# A nanobody against a Desulfobacterales Orf172 domain protein

The starting design is a 113-residue nanobody (VHH) that sits on helices and loops near the C-terminal end of its target, the bacteriophage T5 Orf172 DNA-binding domain-containing protein from a Desulfobacterales bacterium. All structures and binding effects here are computed, not measured.

Target sequence, possibly one domain of the protein: MIYFIKSESGHVKIGFTNDKNINKRLSVIQCGNPYKLEILRLLEWEYDQEYEIKKHFEKHKVRGEWFNLNQEIIDYTENPYKFNKHVKVSINQLIKRLGAVRSVAEELGISERWVKDLASGKRRASNSLAVIIQLKLLGRI

Starting design: EVQLVESGGGVVQPGGSLRLSCVASRISFSLGLMAWYRQTPGNQRDWLATILRKGTTVYADSVKGRFTVSRDNAKNTVYLQMNSLRPEDTALYYCRDEEREYWGQGTLVTVSS

The predicted pose of the binder on its target:
Amino acid sequence: MIYFIKSESGHVKIGFTNDKNINKRLSVIQCGNPYKLEILRLLEWEYDQEYEIKKHFEKHKVRGEWFNLNQEIIDYTENPYKFNKHVKVSINQLIKRLGAVRSVAEELGISERWVKDLASGKRRASNSLAVIIQLKLLGRI
Amino acid sequence: EVQLVESGGGVVQPGGSLRLSCVASRISFSLGLMAWYRQTPGNQRDWLATILRKGTTVYADSVKGRFTVSRDNAKNTVYLQMNSLRPEDTALYYCRDEEREYWGQGTLVTVSS
Repeated sequence: MIYFIKSESGHVKIGFTNDKNINKRLSVIQCGNPYKLEILRLLEWEYDQEYEIKKHFEKHKVRGEWFNLNQEIIDYTENPYKFNKHVKVSINQLIKRLGAVRSVAEELGISERWVKDLASGKRRASNSLAVIIQLKLLGRI
Repeated sequence: EVQLVESGGGVVQPGGSLRLSCVASRISFSLGLMAWYRQTPGNQRDWLATILRKGTTVYADSVKGRFTVSRDNAKNTVYLQMNSLRPEDTALYYCRDEEREYWGQGTLVTVSS
């Protein structure tokens, strides 16, 4: 699970945990921090995506896993599936939700081969397909 | 190899409307994910709208509320209804088969007084 933890200091911590109890992780981080912390976003994503997220926001990095909170990070936490580089993650989540590659292919109106290639990272999606997958995951279409 | 042919372009006054068509021929499969793009000289092609096989649509913010994409799967045809046209909508308009990455030759739309 990837977390975004906001500090009243105007910073955000971006990290990963295997612990399903995020409040335990929050308490550990809070112990060393004089500012009130709160969860900004949780993503049920794999560990390998934490690196890509941190690299994307590298210019906002302050120290360690702490970043300056800004509108780009806020926008990301509100709709993280907008970013094309996350298509591999989002298509795999859609496969899990619908139960099969064939079901995703039927829902999107694309070939099973394209779904598999997206899921493996062998093929990239257009920005419009990335948006469509995001909207399907959110239940908005 | 599939061939995409756009039509319906022309000259129209600001505030006017046009309906573009994109017909696929030489096709041995059902059309899937289809999109409309436009291009002005010296610029990259801009995405406008995408339509799924089942008719679900997504639009770029610049055309949302003014443009409507639709399709007739029996005719292998995709349409772009353009309303409230502005001079900045002047461009060459393309349809694209998104999975196979085929482009049509485009149809010119000119919005001028």

Numbering is sequential along each chain rather than by an antibody scheme. Substitutions are always in the binder, and every residue cited from 106 upward is the target's.

Leu33 in CDR1 and Leu52 and Val58 in CDR2 cover a hydrophobic patch formed by target Leu108, Ile110, Leu129, Ile132 and Leu135. Framework Trp47 and CDR2 Thr50 meet target Ser128. In CDR3, Glu99 hydrogen-bonds to target Ser111, and Glu101 forms a salt bridge with target Arg123.

## 1. Arg53→Leu/Arg100→His/Glu101→Asp

Together these substitutions are predicted to impair binding. In CDR2, Leu53 rests against target Gly109 as arginine did, and position 100 has no stable contact either way. Asp101 loses the salt bridge to target Arg123, plausibly because it is shorter than glutamate, though this step does not isolate that loss. The start remains the working design.

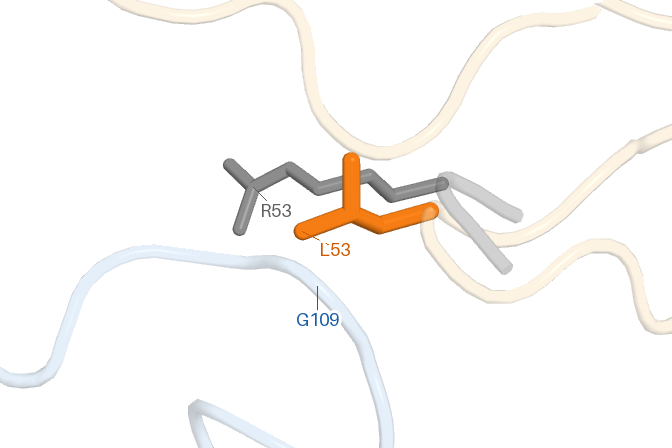
Arg53→Leu beside target Gly109, with the old side chain in gray, the new one in orange and the target in blue. In every panel, a dashed line is a polar contact in that particular model; the description keeps to bonds found in a majority of the models.

## 2. Arg100→Asn

This substitution is predicted to be harmless but no help, and it is not kept. Arg100 in CDR3 has no lasting partner, and asparagine only grazes target Arg123, so neither seems to add much to the interface.

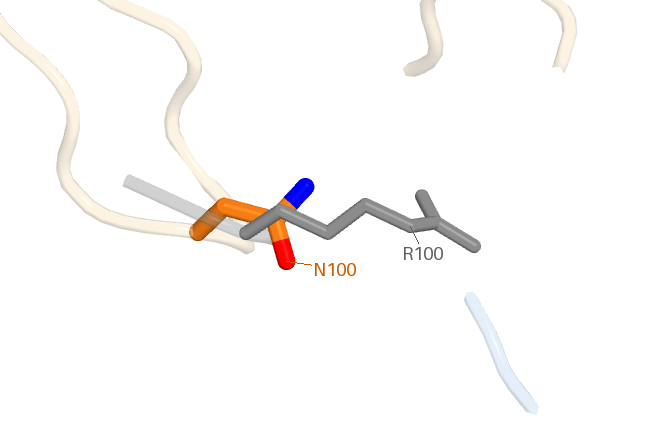
Arg100→Asn, with no target residue near enough to draw.

## 3. Leu33→Val/Leu52→Phe/Glu99→Trp

By the model, this variant is far less likely to bind, and it is dropped. It cannot be placed reliably, so only the old contacts offer clues. Tryptophan removes the carboxylate that hydrogen-bonds to the side chain and backbone of target Ser111, while the other substitutions reshape the surface covering the hydrophobic patch. Any of the three could be responsible.

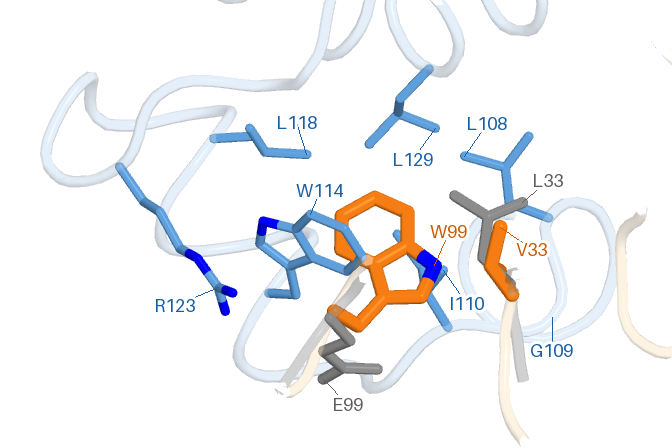
Glu99→Trp and Leu33→Val laid onto the earlier pose, near target Ile110, Trp114, Arg123 and Leu129.

## 4. Val58→Ile

Isoleucine here is predicted to improve binding. Valine touches target Ile132 and Leu135, whereas isoleucine lies along Ser128, Val131 and Ile132. Its extra carbon probably fits this largely nonpolar helix face better. Binder Arg53 also gains a hydrogen bond to the backbone of target Gly109. Ile58 enters the working design.

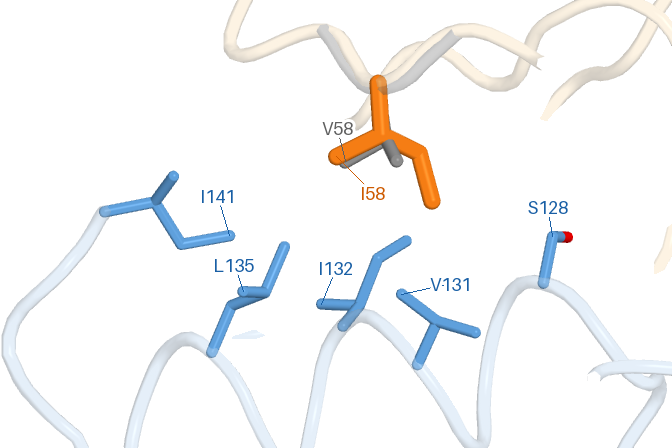
Val58→Ile near target Ser128, Val131, Ile132 and Leu135, with the old binder laid onto the new pose.

## 5. Leu33→Met

The model makes this variant less likely to bind, so Leu33 stays. Both side chains are hydrophobic and both contact target Leu129. The contacts do not explain the difference.

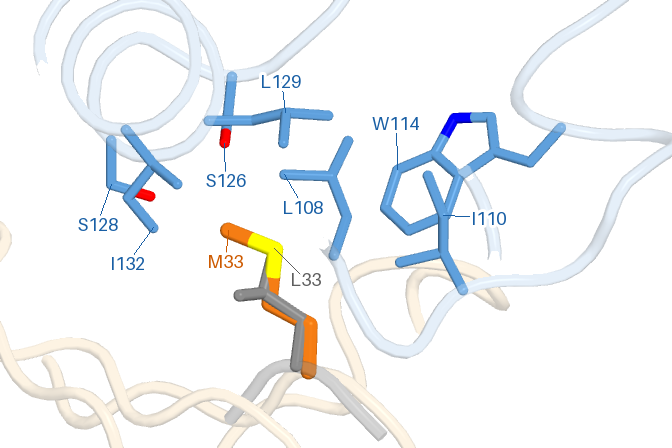
Leu33→Met among target Ile110, Trp114, Leu129 and Ile132.

## 6. Thr50→Asn/Leu52→Ile/Glu99→Gln

This combination is predicted to be very harmful and is discarded. No dependable complex emerges. The substitutions look mild, but each alters an existing contact: Thr50 with target Ser128, Leu52 with Leu108 and Ile132, and Glu99 with Ser111. As in step 3, position 99 loses its charge, but again alongside other changes.

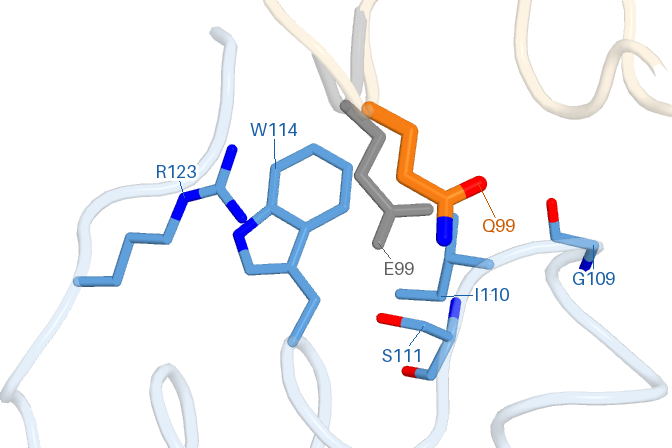
Glu99→Gln laid onto the earlier pose, near target Ser111, Trp114 and Arg123.

## 7. Leu33→Tyr/Glu98→Asp/Arg100→Ala

These substitutions are predicted to impair binding severely, and the working design stands. The variant's position on the target is uncertain. It enlarges the side chain facing target Leu129, shortens the CDR3 acid that hydrogen-bonds to target Ser126, and removes an arginine at the rim. The loss cannot be assigned to any one change.

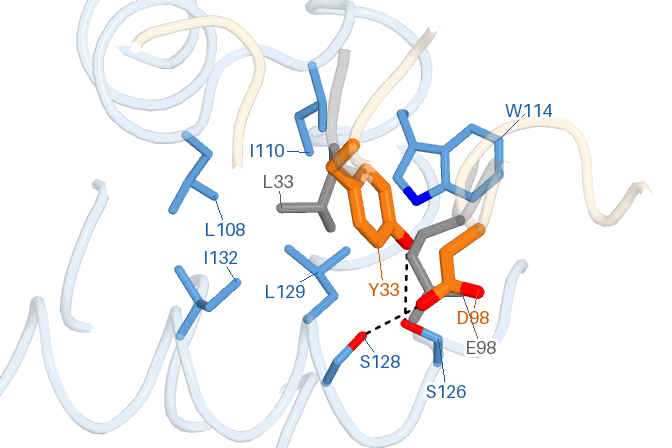
Leu33→Tyr and Glu98→Asp near target Trp114, Ser126, Ser128 and Leu129.

## 8. Ile58→Asp

With aspartate here, the design is far less likely to bind, by the model. No clear binding arrangement is found. Ile58 covers target Val131 and Ile132, where a carboxylate would probably shed water without finding a compensating partner. Isoleucine is retained.

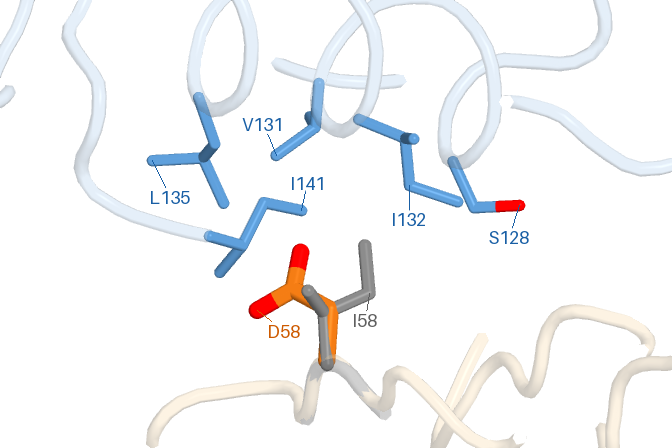
Ile58→Asp laid onto the earlier pose, facing target Ser128, Val131 and Ile132.

## 9. Glu98→Gln

This single substitution is predicted to be very harmful and is not adopted. Glu98 hydrogen-bonds to target Ser126, and with glutamine the model no longer settles on a complex. The two side chains are almost the same size, which suggests that the negative charge, or the strong hydrogen-bond acceptor it provides, matters here.

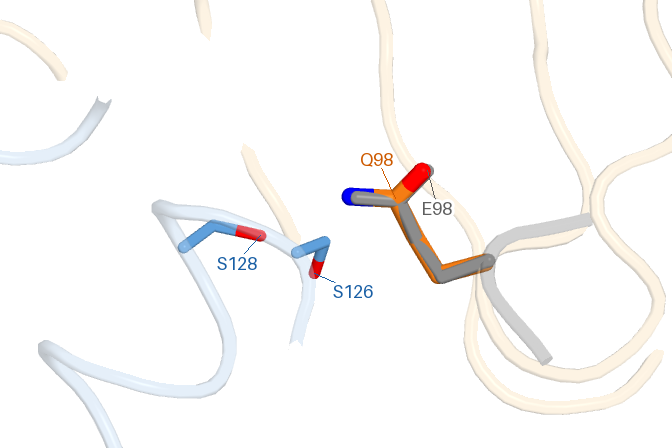
Glu98→Gln laid onto the earlier pose, beside target Ser126 and Ser128.

## 10. Leu52→Lys/Ile58→Val/Glu98→Asp

Predicted binding is greatly impaired, and none of the three is carried forward. The variant has no trustworthy placement. Lysine brings a charge to where leucine met target Leu108 and Ile132, making it a plausible cause. However, valine also undoes step 4, and the acid facing target Ser126 is shortened at the same time.

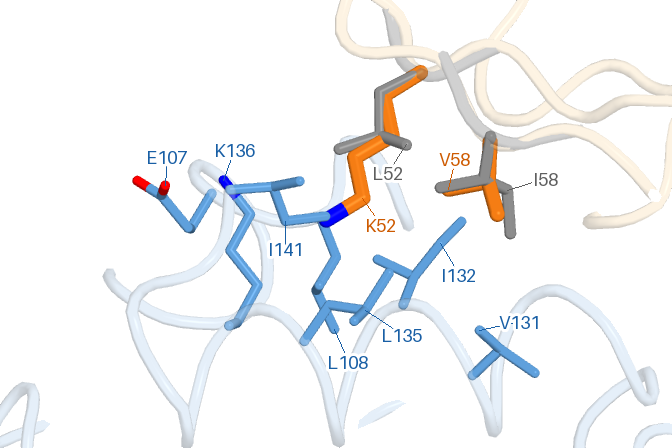
Ile58→Val and Leu52→Lys laid onto the earlier pose, near target Leu108, Val131, Ile132 and Lys136.

## 11. Ile58→Thr

Threonine is predicted to impair binding sharply, so Ile58 stays. The modelled complex becomes unreliable. Threonine is branched like valine and isoleucine but carries a hydroxyl. Taken with step 8, this suggests that target Val131 and Ile132 need a nonpolar partner, and that shape alone is not enough.

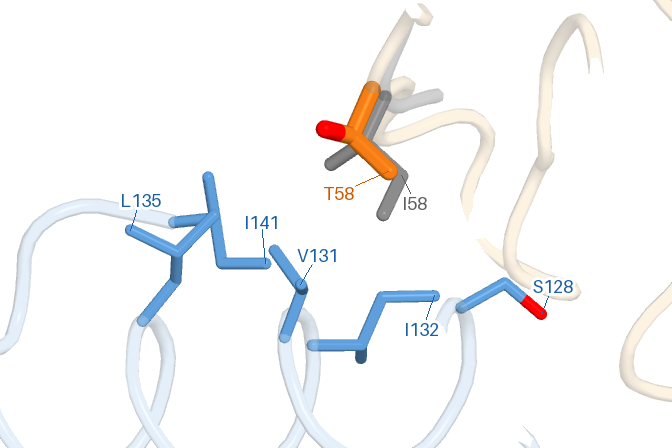
Ile58→Thr opposite target Val131, Ile132 and Leu135.

## 12. Thr50→Pro/Leu52→Asn/Glu98→Asp

This combination is predicted to be helpful, and all three substitutions join the working design. Pro50 gives up threonine's hydrogen bond but lies against both target Ser128 and Ile132. Asn52 trades hydrophobic contacts for a hydrogen bond to the backbone of target Leu108 and contact with Gly109. Asp98 hydrogen-bonds to target Ser128 as well as Ser126.

These gains apparently outweigh the loss of Arg53's hydrogen bond to target Gly109, Thr56's contact with Ile141 and Ile58's contact with Ser128. Asp98 also appeared in steps 7 and 10, so those outcomes did not rule it out.

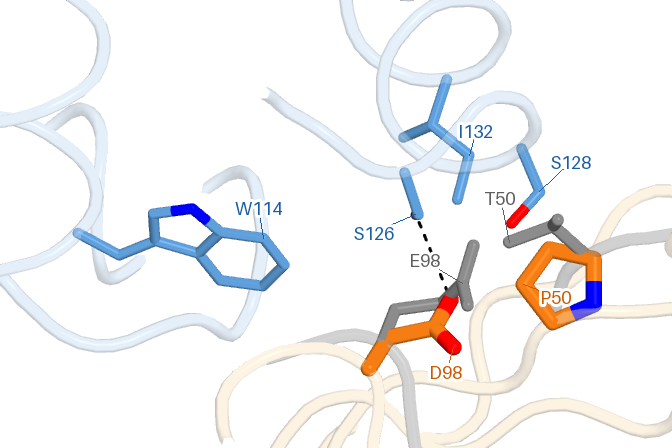
Glu98→Asp and Thr50→Pro with target Trp114, Ser126, Ser128 and Ile132.

## 13. Asp98→Asn

By the model, the amide makes binding far less likely, and Asp98 is kept. Aspartate bonds to target Ser126 and Ser128, whereas the asparagine variant cannot be positioned with confidence. This echoes step 9: at either side-chain length, position 98 appears to need a carboxylate.

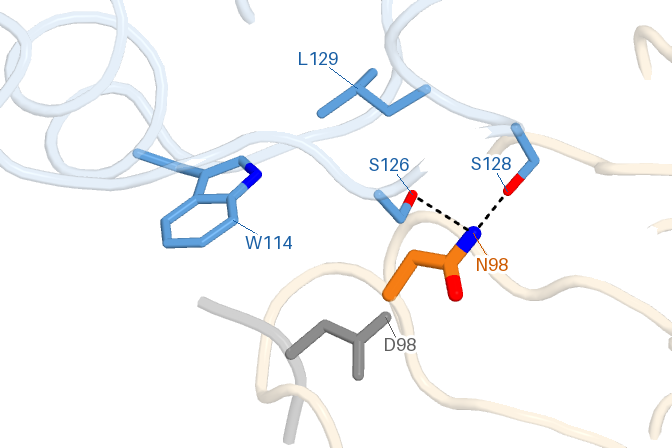
Asp98→Asn near target Trp114, Ser126, Ser128 and Leu129.

## 14. Arg96→Asn

Replacing this CDR3 arginine is predicted to be very harmful, so it stays. The variant yields no convincing complex, which Arg96's marginal contact with target Ser126 does not explain. The arginine may instead support the shape of the acidic CDR3 loop, though that is conjecture.

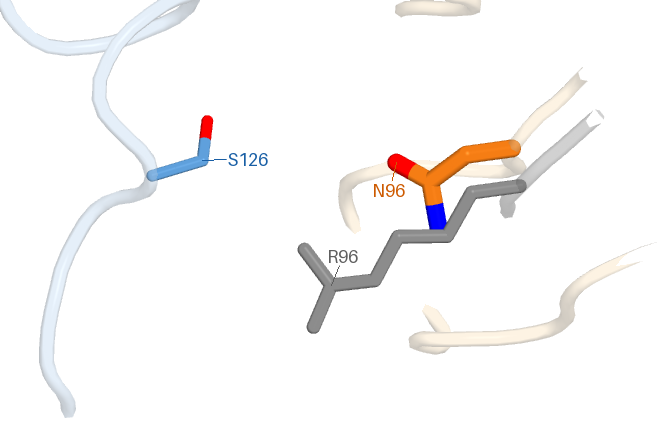
Arg96→Asn beside target Ser126.

## 15. Pro50→Thr/Ile58→Val/Asp98→Glu

Restoring these three starting residues is predicted to impair binding, and the working design is unchanged. Thr50 regains its hydrogen bond to target Ser128 but leaves Ile132, and Val58 loses target Val131. Glu98 only brushes the serines that aspartate bonded to. Binder Lys54 also comes close to target Lys136, a like charge. The cost may be shared among these changes.

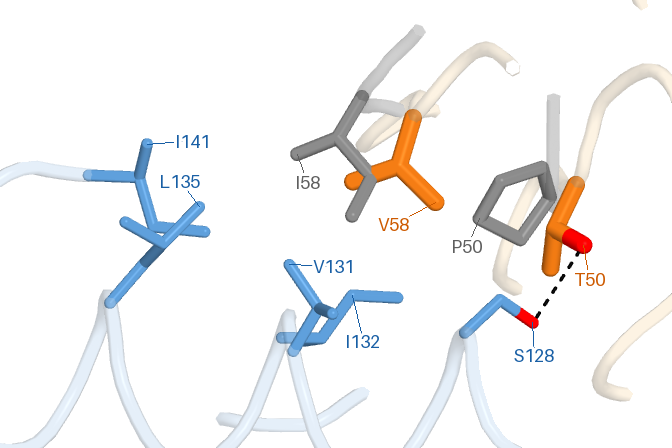
Ile58→Val and Pro50→Thr facing target Ser128, Val131 and Ile132.

## 16. Leu33→Tyr

Tyrosine is predicted to improve binding and enters the working design. Leucine at this stage contacts target Trp114 and Leu129. The aromatic ring keeps both and adds Ile110 and Ile132, and the tyrosine hydrogen-bonds to target Ser128 and the backbone of Leu129. It seems to fill the hydrophobic patch while satisfying polar groups at its edge.

Binder Arg53 gains a backbone hydrogen bond with target Gly109 and contact with Ser111, while Pro50 loses Ile132 and Asp98 loses its bond to Ser128. Step 7 also paired Tyr33 with Asp98, so the contrast presumably comes from Ala100 there, or from Pro50 and Asn52 here.

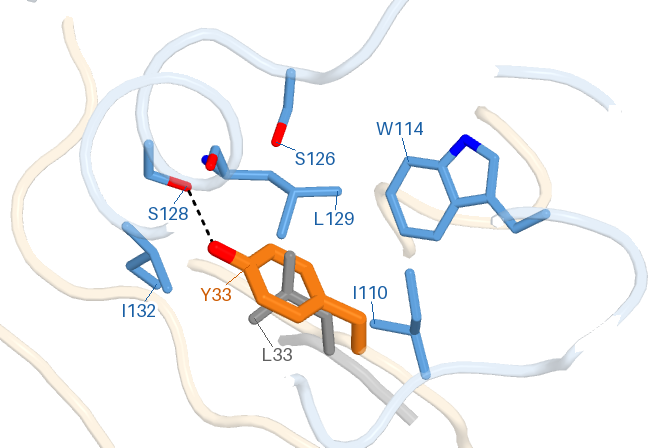
Leu33→Tyr among target Ile110, Trp114, Ser128, Leu129 and Ile132.

## 17. Asn52→Leu

Returning to leucine makes the design less likely to bind, by the model, so Asn52 stays. Leucine recovers contact with target Leu108 and Ile132 but forfeits the hydrogen bond to the Leu108 backbone. Arg53 loses its backbone bond with target Gly109, and Tyr33 loses Trp114, despite gaining a bond to the Ser128 backbone. In this setting, asparagine probably helps hold CDR2 against the target loop.

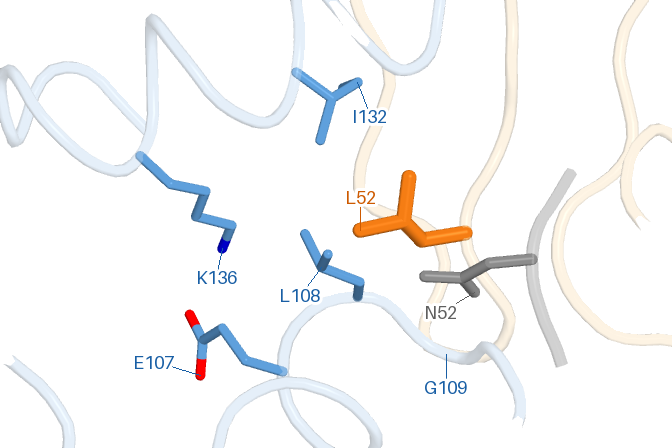
Asn52→Leu near target Leu108, Gly109 and Ile132.

## 18. Tyr33→Met

Methionine is predicted to be harmful and is not kept. It still reaches target Ile110, Leu129 and Ile132, but lacks tyrosine's hydrogen bonds and its contact with Trp114. Binder Arg53 also shifts its contacts along the target loop. Hydrophobic bulk alone seems a poorer fit than a ring bearing a hydroxyl.

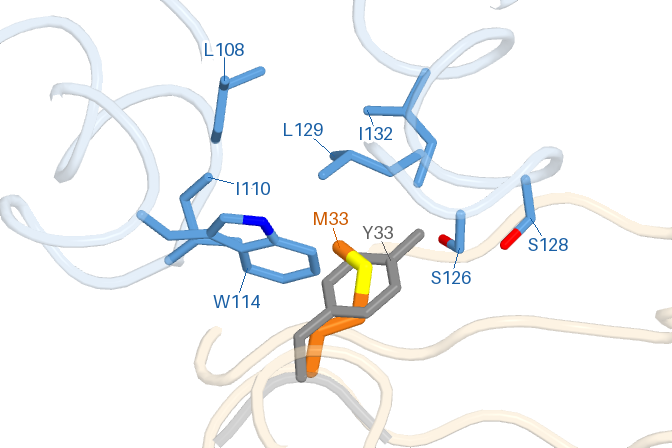
Tyr33→Met among target Ile110, Trp114, Ser128, Leu129 and Ile132.

## The resulting design

The best design is that of step 16, which differs from the start by Leu33→Tyr/Thr50→Pro/Leu52→Asn/Val58→Ile/Glu98→Asp. By the model, it is far more likely to bind than the start, and its interface is predicted with confidence.

Final sequence: EVQLVESGGGVVQPGGSLRLSCVASRISFSLGYMAWYRQTPGNQRDWLAPINRKGTTIYADSVKGRFTVSRDNAKNTVYLQMNSLRPEDTALYYCRDDEREYWGQGTLVTVSS

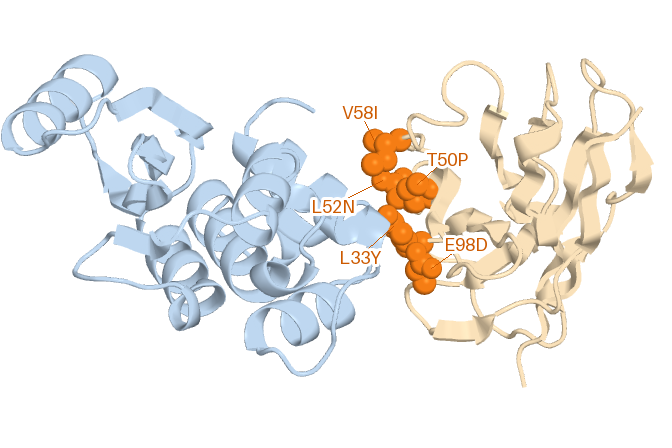
The whole final complex, with the target in pale blue, the binder in pale orange and side chains that differ from the start as orange spheres.

## What this target wants from a binder

The predictions favor a hydrophobic center bordered by hydrogen bonds. Tyrosine at binder position 33 supplies both, covering target Ile110, Trp114, Leu129 and Ile132 while bonding to Ser128. Position 58 does best with a nonpolar side chain, isoleucine ahead of valine, against target Val131 and Ile132. Alongside Tyr33, asparagine at 52 is preferred to leucine and bonds to the backbone of target Leu108. Proline at 50 fits this arrangement, though it was never tested alone.

In CDR3, the predictions favor an acid at 98 facing target Ser126, and keeping Arg96 despite its slight contact. Glu99 and Glu101, which meet target Ser111 and Arg123, also look worth keeping, although they were only changed in combinations.

The changes to avoid, by the model, are polar or charged residues at 58, amides at 98, asparagine at 96 and methionine at 33.